# Nanobody replacements against a Bacteroidota carboxypeptidase regulatory-like domain

A tryptophan on a β-strand is the most distinctive residue of this site, with charged, polar and small hydrophobic side chains around it. The target is a carboxypeptidase regulatory-like domain-containing protein from Bacteroidota, possibly just one domain of it. Every structure here was modeled, and every binding outcome is a prediction drawn from those models rather than a measurement.

Target: MKFTGIKLAAITFAAAGLFAFNSLRSGSIKGTVSPAEGGVRAWAESSTDTLRAPVINGSYEITDAKPGSYKVIIEAKPPYKNAAKDGITVTDGQAADAGEIKLEK

Starting nanobody: QVQLQESGGGLVQAGGSLRLSCTVSGRTFSGPSLGWFRQAAGKGREFVAAMDWEDGNTYHTDSVKGRFTISKDSAKNTMYLQMNSLKPEDTAVYYCAHFIMLTGGIDLDFIDNWGQGTQVTVSS

A model of the two together, with the target as the first chain:
Amino acid sequence: MKFTGIKLAAITFAAAGLFAFNSLRSGSIKGTVSPAEGGVRAWAESSTDTLRAPVINGSYEITDAKPGSYKVIIEAKPPYKNAAKDGITVTDGQAADAGEIKLEK
Amino acid sequence: QVQLQESGGGLVQAGGSLRLSCTVSGRTFSGPSLGWFRQAAGKGREFVAAMDWEDGNTYHTDSVKGRFTISKDSAKNTMYLQMNSLKPEDTAVYYCAHFIMLTGGIDLDFIDNWGQGTQVTVSS
């Protein structure tokens, strides 16, 4: 969506402008972890929110992610170390794919 | 970014008390843990106490259990550490941090948001 509607809403109705910002759709963050048994949870951390989902059979999907930039953290179980991946961008209503995160011991 | 500001440190006699404050700005206290760490001169940074903001669960390292109490005032976005029965070995710079409590415990490599620190000095 172009910004044309937002400009008109800001000029004509301040309250409508606020409602337009509230209408941005949450997306999701998905990815995989190897080895599949090493991950317990995936976390997504932005400047304003922290979200999580379980890792099930080496896969996860973190729902209700507001648009923005996220750091994905894989909470690992021993002997694996926790891992992270920066720069995961969620856009309005879209699923972001963090790809595979390989756990090290 | 989360911004953290500690206050309340100072010089105190052994057996005394202090209350540290950590004020958080830049986000609401929704989500993971907010906690206290300390670093004595020449030592690594160590965990002291933390709380899960939404669930209210608290955690303390063994050496401070029963002496230190962590609490919050959500209206002021402020966490407190009430430190009673202070000992000289409690002397350190105390840091507030915002972090995720992970399954293997606290992982300092995954803590990016630290306060500036407040000095606590306990004299005998």

Numbering is sequential along each chain, without an antibody scheme. At the start, the binder's CDR3 made most of the contacts: Ile100 lay against target Trp43 and Thr50, while Leu102 and Phe110 shared target Ile73 and Asn82. In CDR1, Arg27 and Pro32 rested on target Thr48 and Thr50, respectively.

## R27Y and D112Y

With R27Y and D112Y in the sequence, predicted affinity was lower. Arg27 had lain against target Thr48, and Asp112 in CDR3 had formed a salt bridge with target Lys71, which tyrosine cannot reproduce. The variant could not be placed reliably, and neither replacement could be blamed alone.

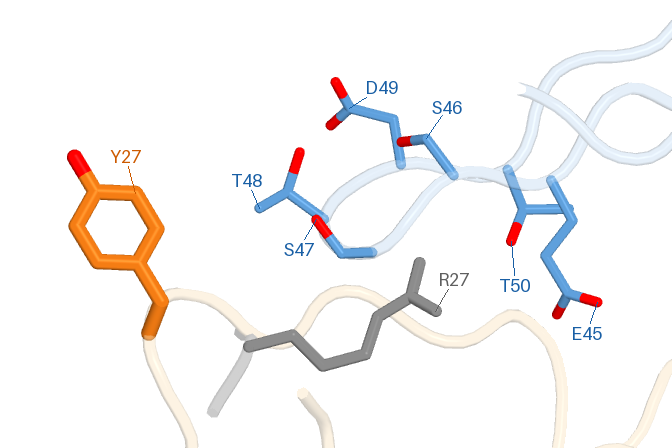
R27Y laid onto the earlier pose near target Thr48 and Thr50, with the old side chain gray, the new one orange and target residues blue. Dashes in these pictures mark polar contacts in a single prediction; the text follows the consensus of the predictions, so the two can differ.

## G31S and L102G

When G31S and L102G were present, the modeled hold on the target loosened sharply. Gly31 in CDR1 had only grazed target Thr50, whereas Leu102 had covered target Ile73, Glu75 and Asn82. No dependable pose emerged. Losing the leucine side chain seems the likelier cause, though it was not tested separately.

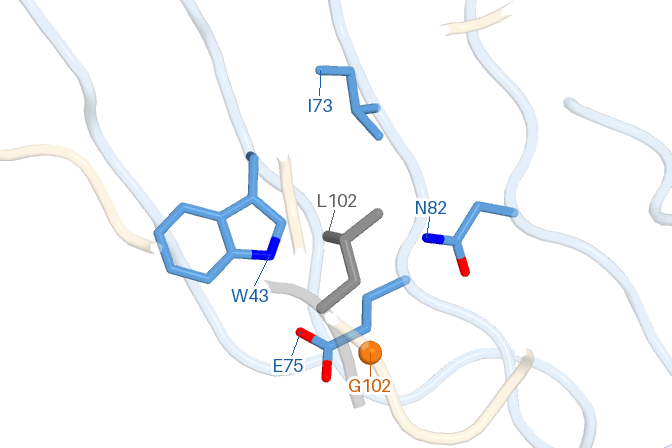
L102G beside target Trp43, Ile73, Glu75 and Asn82.

## T103Y and D107T

T103Y with D107T, both in CDR3, seemed to diminish predicted affinity. Tyr103 kept the backbone hydrogen bond to target Glu75 and reached Lys77 and Pro78, but lost threonine's side-chain bond to Glu75. Asp107 had hydrogen-bonded to target Asn82, which Thr107 merely brushed. A new bond from binder Arg27 to the backbone of target Asp49 did not make up the difference.

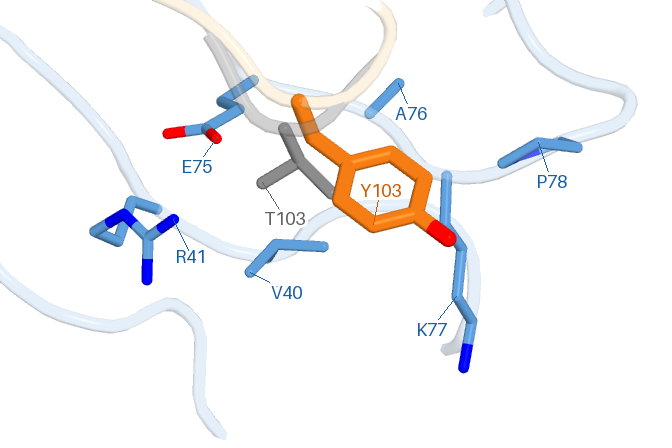
T103Y near target Glu75, Lys77 and Pro78.

## L102R

Against the best design so far, still the starting sequence, L102R greatly lowered predicted affinity. Leucine's contacts with target Ile73, Glu75 and Asn82 gave way to an uncertain pose. Despite the nearby glutamate, this spot probably needs a nonpolar surface more than a positive charge.

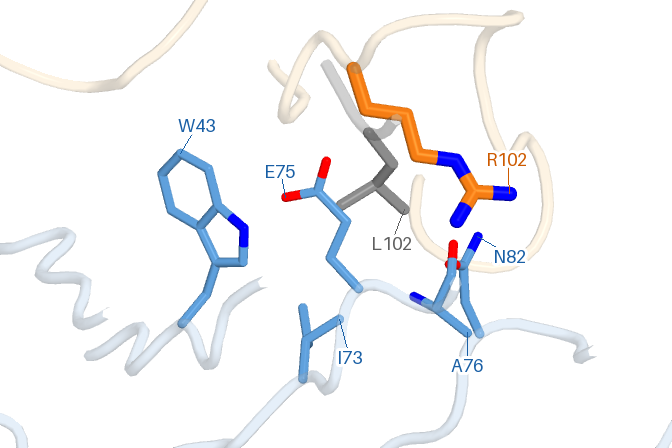
L102R laid onto the earlier pose near target Ile73, Glu75 and Asn82.

## T103Y

Once T103Y was in the sequence alone, predicted affinity was higher, and the replacement was carried forward. Tyrosine traded threonine's side-chain hydrogen bond for a broader footprint on target Val40, Glu75, Lys77 and Pro78, while keeping the backbone bond. Binder Ile100 also gained contact with target Glu45. This pointed to D107T as the liability in the earlier pair, plausibly through the lost bond to Asn82.

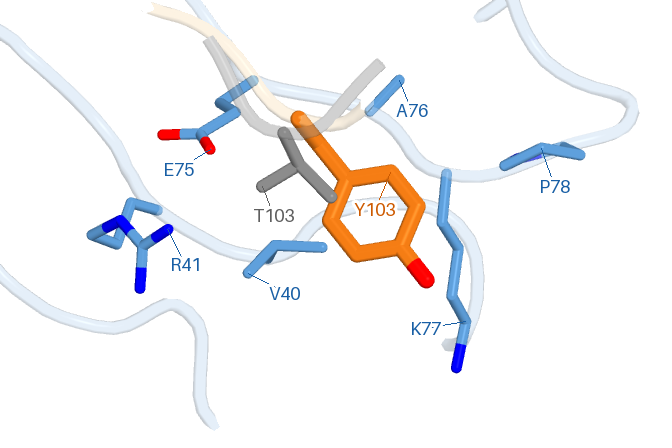
T103Y among target Val40, Glu75, Lys77 and Pro78.

## Y103W and F110W

With Y103W and F110W present, the predicted hold loosened. Trp103 added target Ala76 to tyrosine's contacts, and Trp110 met the same target residues as phenylalanine: Ile73, Asn82, Ala83 and Ala84. However, binder Ile100 lost target Glu45, and Asp107 lost its bond to target Asn82. The bulkier rings may have nudged CDR3 out of position.

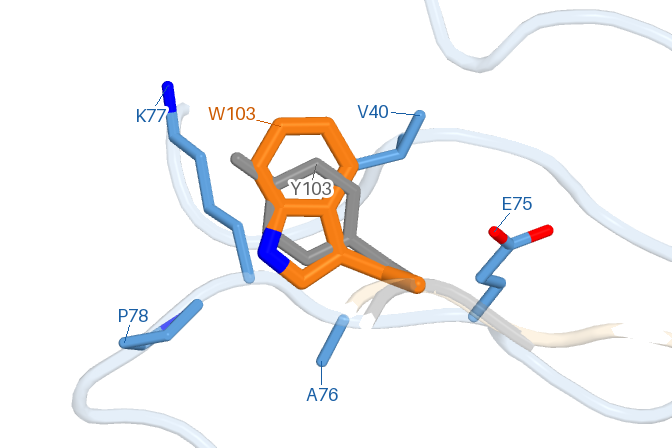
Y103W near target Val40, Glu75, Ala76, Lys77 and Pro78.

## D107A and D112A

D107A with D112A appeared to diminish modeled affinity severely, leaving no trustworthy pose. The alanines removed both the hydrogen bond to target Asn82 and the salt bridge to target Lys71. These polar links probably help anchor CDR3, although their separate shares were unresolved.

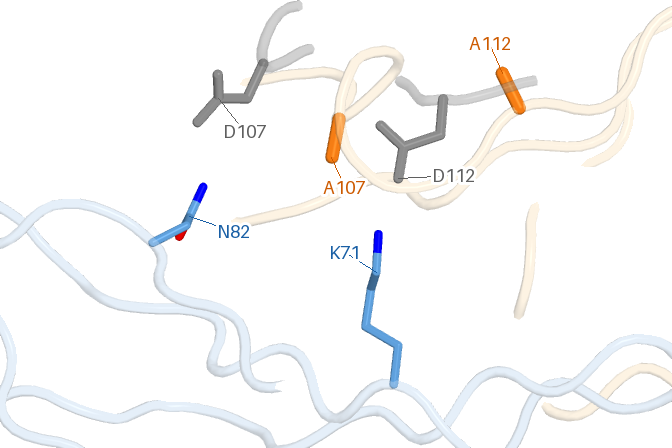
D107A and D112A with target Lys71 and Asn82.

## R27H and G31T

Relative to the best design so far, R27H with G31T kept predicted affinity near baseline. His27 stayed on target Thr48 and added Asp49, but lacked the hydrogen bond that arginine made to Thr50 in this background. Thr31 had no lasting contact, and binder Pro32 slipped off Thr50. This edge seemed to tolerate some rearrangement, but the pair was not kept.

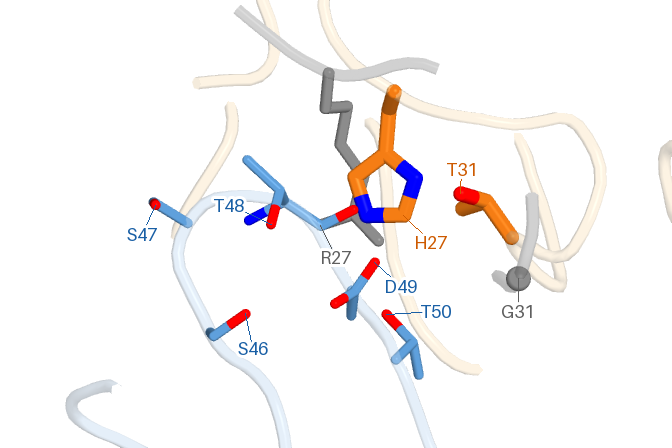
R27H and G31T beside target Thr48, Asp49 and Thr50.

## Y103S and F110G

Once Y103S and F110G were in, predicted affinity was far lower, with no settled pose. Both rings were gone: Tyr103 from the target patch around Glu75 and Pro78, and Phe110 from the one spanning Ile73 to Ala84. Glycine may also have made CDR3 more flexible, but this variant could not separate the causes.

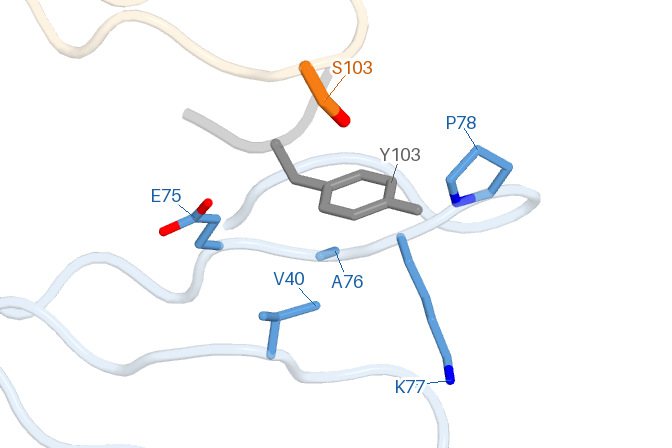
Y103S laid onto the earlier pose near target Val40, Glu75 and Pro78.

## R27H and F110A

With R27H and F110A present, the modeled hold loosened drastically, and the binder's position became uncertain. Arg27 had contacted target Thr48 and Thr50, but histidine had already been tolerated there alongside G31T. Suspicion therefore fell on F110A, whose methyl group could hardly cover target Ile73, Asn82, Ala83 and Ala84 as the ring had.

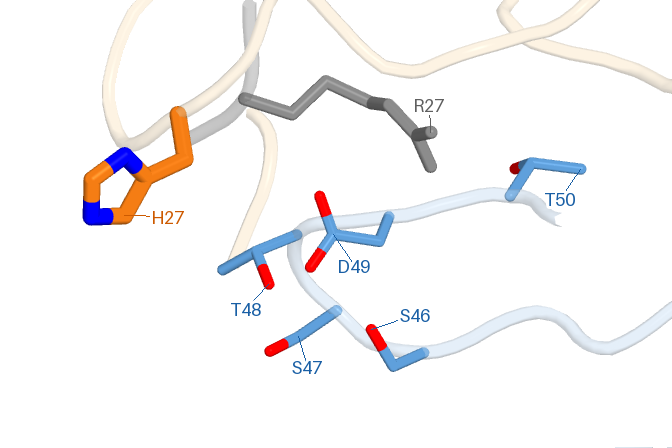
R27H near target Thr48, Asp49 and Thr50.

## G26S

G26S in CDR1 seemed to leave predicted affinity intact and was not kept. Gly26 had skimmed target Ser47 and Thr48, while serine made no persistent contact. Binder Arg27 also lost its contacts with target Thr48 and Thr50, suggesting that these contributed little.

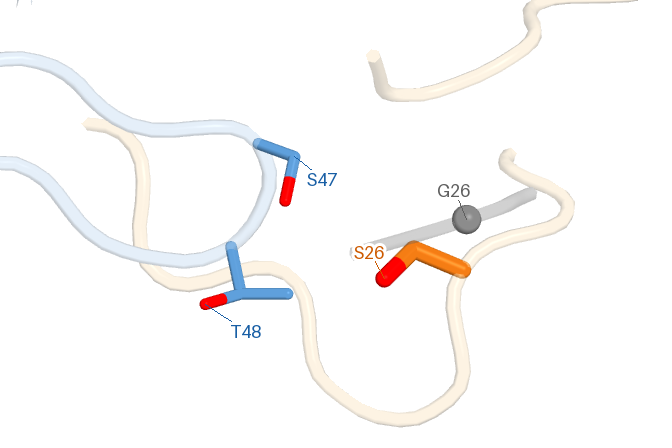
G26S beside target Ser47 and Thr48.

## R27L and L102I

Compared with the best design so far, R27L with L102I lowered predicted affinity steeply, and no reliable pose remained. Leucine at 27 could not repeat arginine's hydrogen bond to target Thr50. Isoleucine branches closer to the backbone than Leu102 and may have fitted poorly against target Glu75 and Asn82. Either replacement could have been responsible.

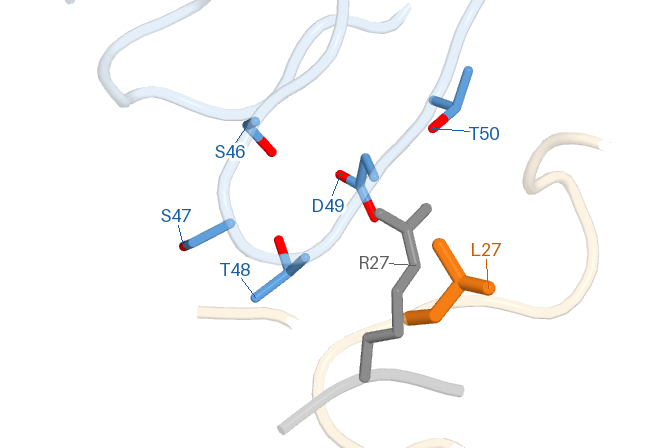
R27L near target Thr48, Asp49 and Thr50.

## L102F

Once L102F was in the sequence, predicted affinity was higher, and it joined T103Y in the best design so far. In that background, leucine had reached target Glu75 and Asn82, but no longer Ile73. Phenylalanine met all of them, so its broad, nonpolar ring probably filled the space better.

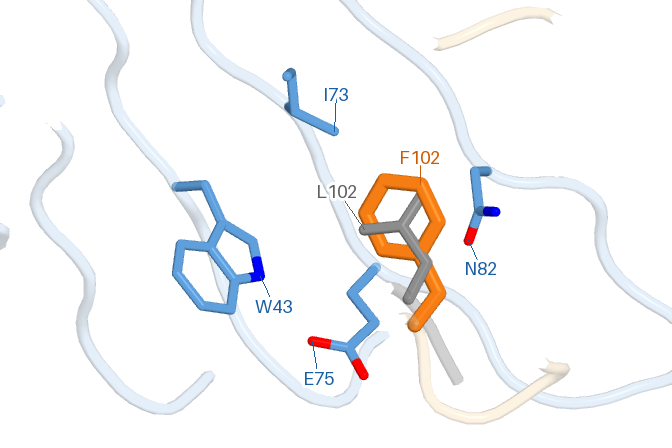
L102F among target Trp43, Ile73, Glu75 and Asn82.

## R27K

With R27K present, the predicted hold stayed about the same, and arginine was retained. Lysine rested on target Thr48 just as arginine had, consistent with their similar length and charge.

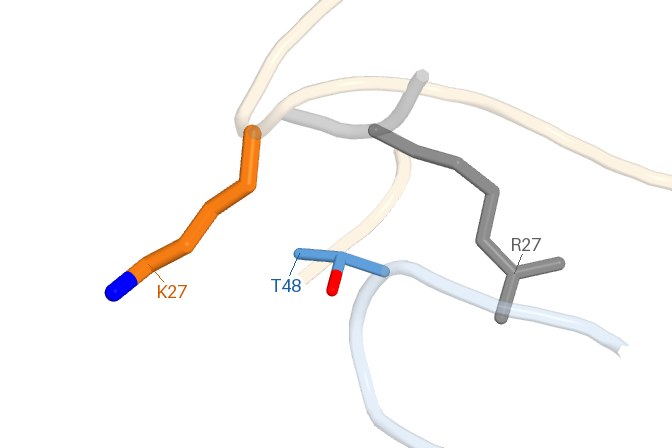
R27K beside target Thr48, with the old binder laid onto the new pose.

## L34M, E54I and G104S

L34M, E54I and G104S together seemed to enhance predicted affinity, and all were carried forward. In CDR2, Glu54's salt bridge to target Arg52 became a packing contact from isoleucine, which can lie along arginine's hydrocarbon stem. Ser104 in CDR3 lightly touched target Asn82, where glycine had no steady contact, and binder Ile100 gained target Thr50. Position 34 in CDR1 had no stable contact either way. No single replacement could be credited.

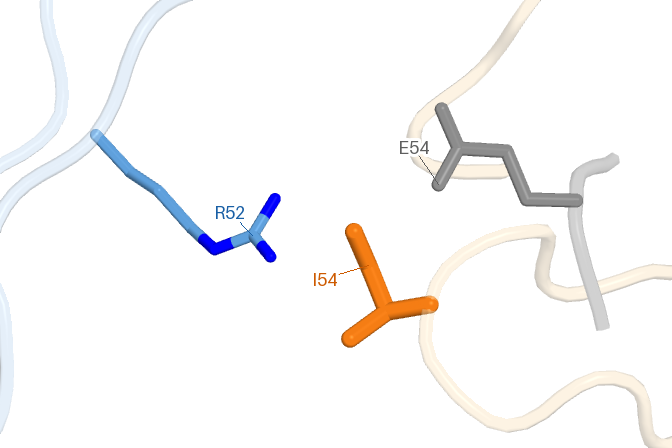
E54I beside target Arg52, with the old binder laid onto the new pose.

## F29L and Y103S

Against the best design so far, F29L with Y103S raised predicted affinity, and both were kept. Ser103 gave up tyrosine's broad packing but retained the backbone bond to target Glu75 and added a side-chain bond, like the original threonine. Position 29 in CDR1 had no steady target contact before or after, so any effect there was presumably indirect. Serine's acceptability here further implicated F110G in the earlier pairing.

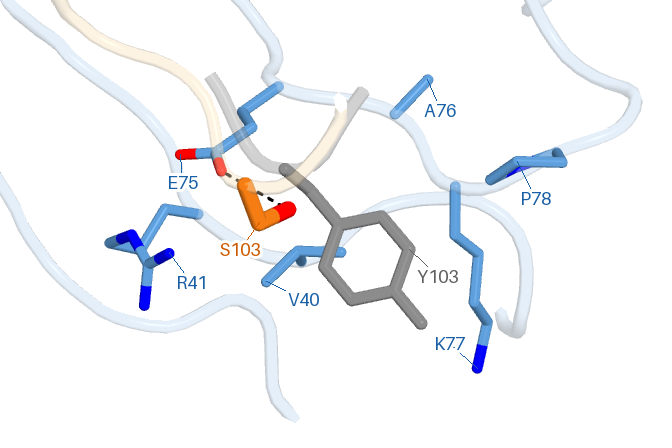
Y103S near target Val40, Glu75, Lys77 and Pro78.

## R27Y

Once R27Y alone was added, predicted affinity was far lower, and it was discarded. Tyrosine stayed against target Thr48 but exchanged arginine's bond to that residue's backbone for one to Thr50. Meanwhile, binder Ile54 lost contact with target Trp43 and Arg52. Since Arg27's own contacts had seemed dispensable earlier, the ring may have shifted the binder at CDR2's expense.

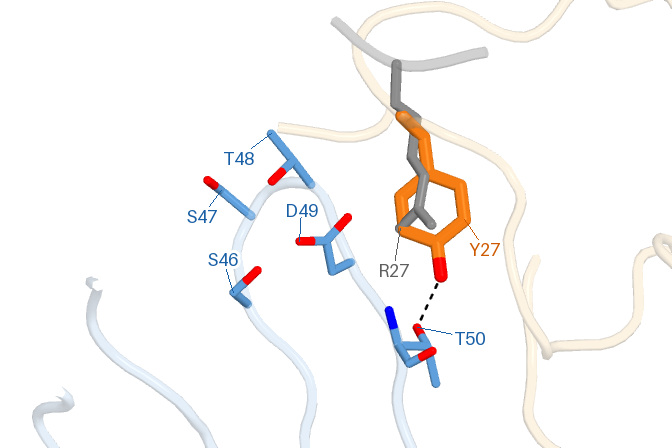
R27Y near target Thr48, Asp49 and Thr50.

## What this target wants from a binder

The best design overall carried F29L, L34M, E54I, L102F, T103S and G104S relative to the start. It was predicted to bind far better, with a confidently modeled interface.

Final nanobody: QVQLQESGGGLVQAGGSLRLSCTVSGRTLSGPSMGWFRQAAGKGREFVAAMDWIDGNTYHTDSVKGRFTISKDSAKNTMYLQMNSLKPEDTAVYYCAHFIMFSSGIDLDFIDNWGQGTQVTVSS

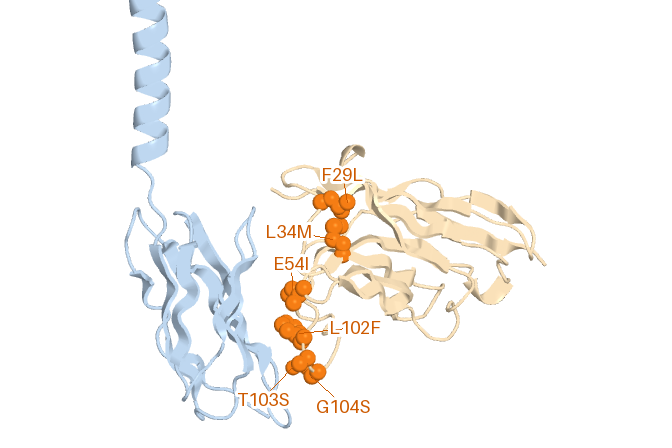
The final complex, with the target pale blue, the binder pale orange and side chains that differ from the start as orange spheres.

The predictions favored a hydrophobic CDR3 core, with phenylalanines at binder positions 102 and 110 over target Ile73 and Asn82. Binder Pro32, Ile54 and Ile100 surrounded target Trp43, although their individual contributions were not isolated.

Around that core, the models favored keeping Asp107 for its hydrogen bond to target Asn82 and Asp112 for its salt bridge to target Lys71, even with the like-charged Glu45 nearby. Position 103 bonded to target Glu75 through its backbone in every reliable pose, and its side chain could either pack, as tyrosine did, or hydrogen-bond, as serine did. Position 27 accepted arginine, lysine and, in one pair, histidine.

The predictions argued against arginine at 102, tyrosine at 27 and threonine at 107. With less certainty, because they came in pairs, they also disfavored glycine or isoleucine at 102, small residues at 110, tryptophans at both 103 and 110, and removing both aspartates.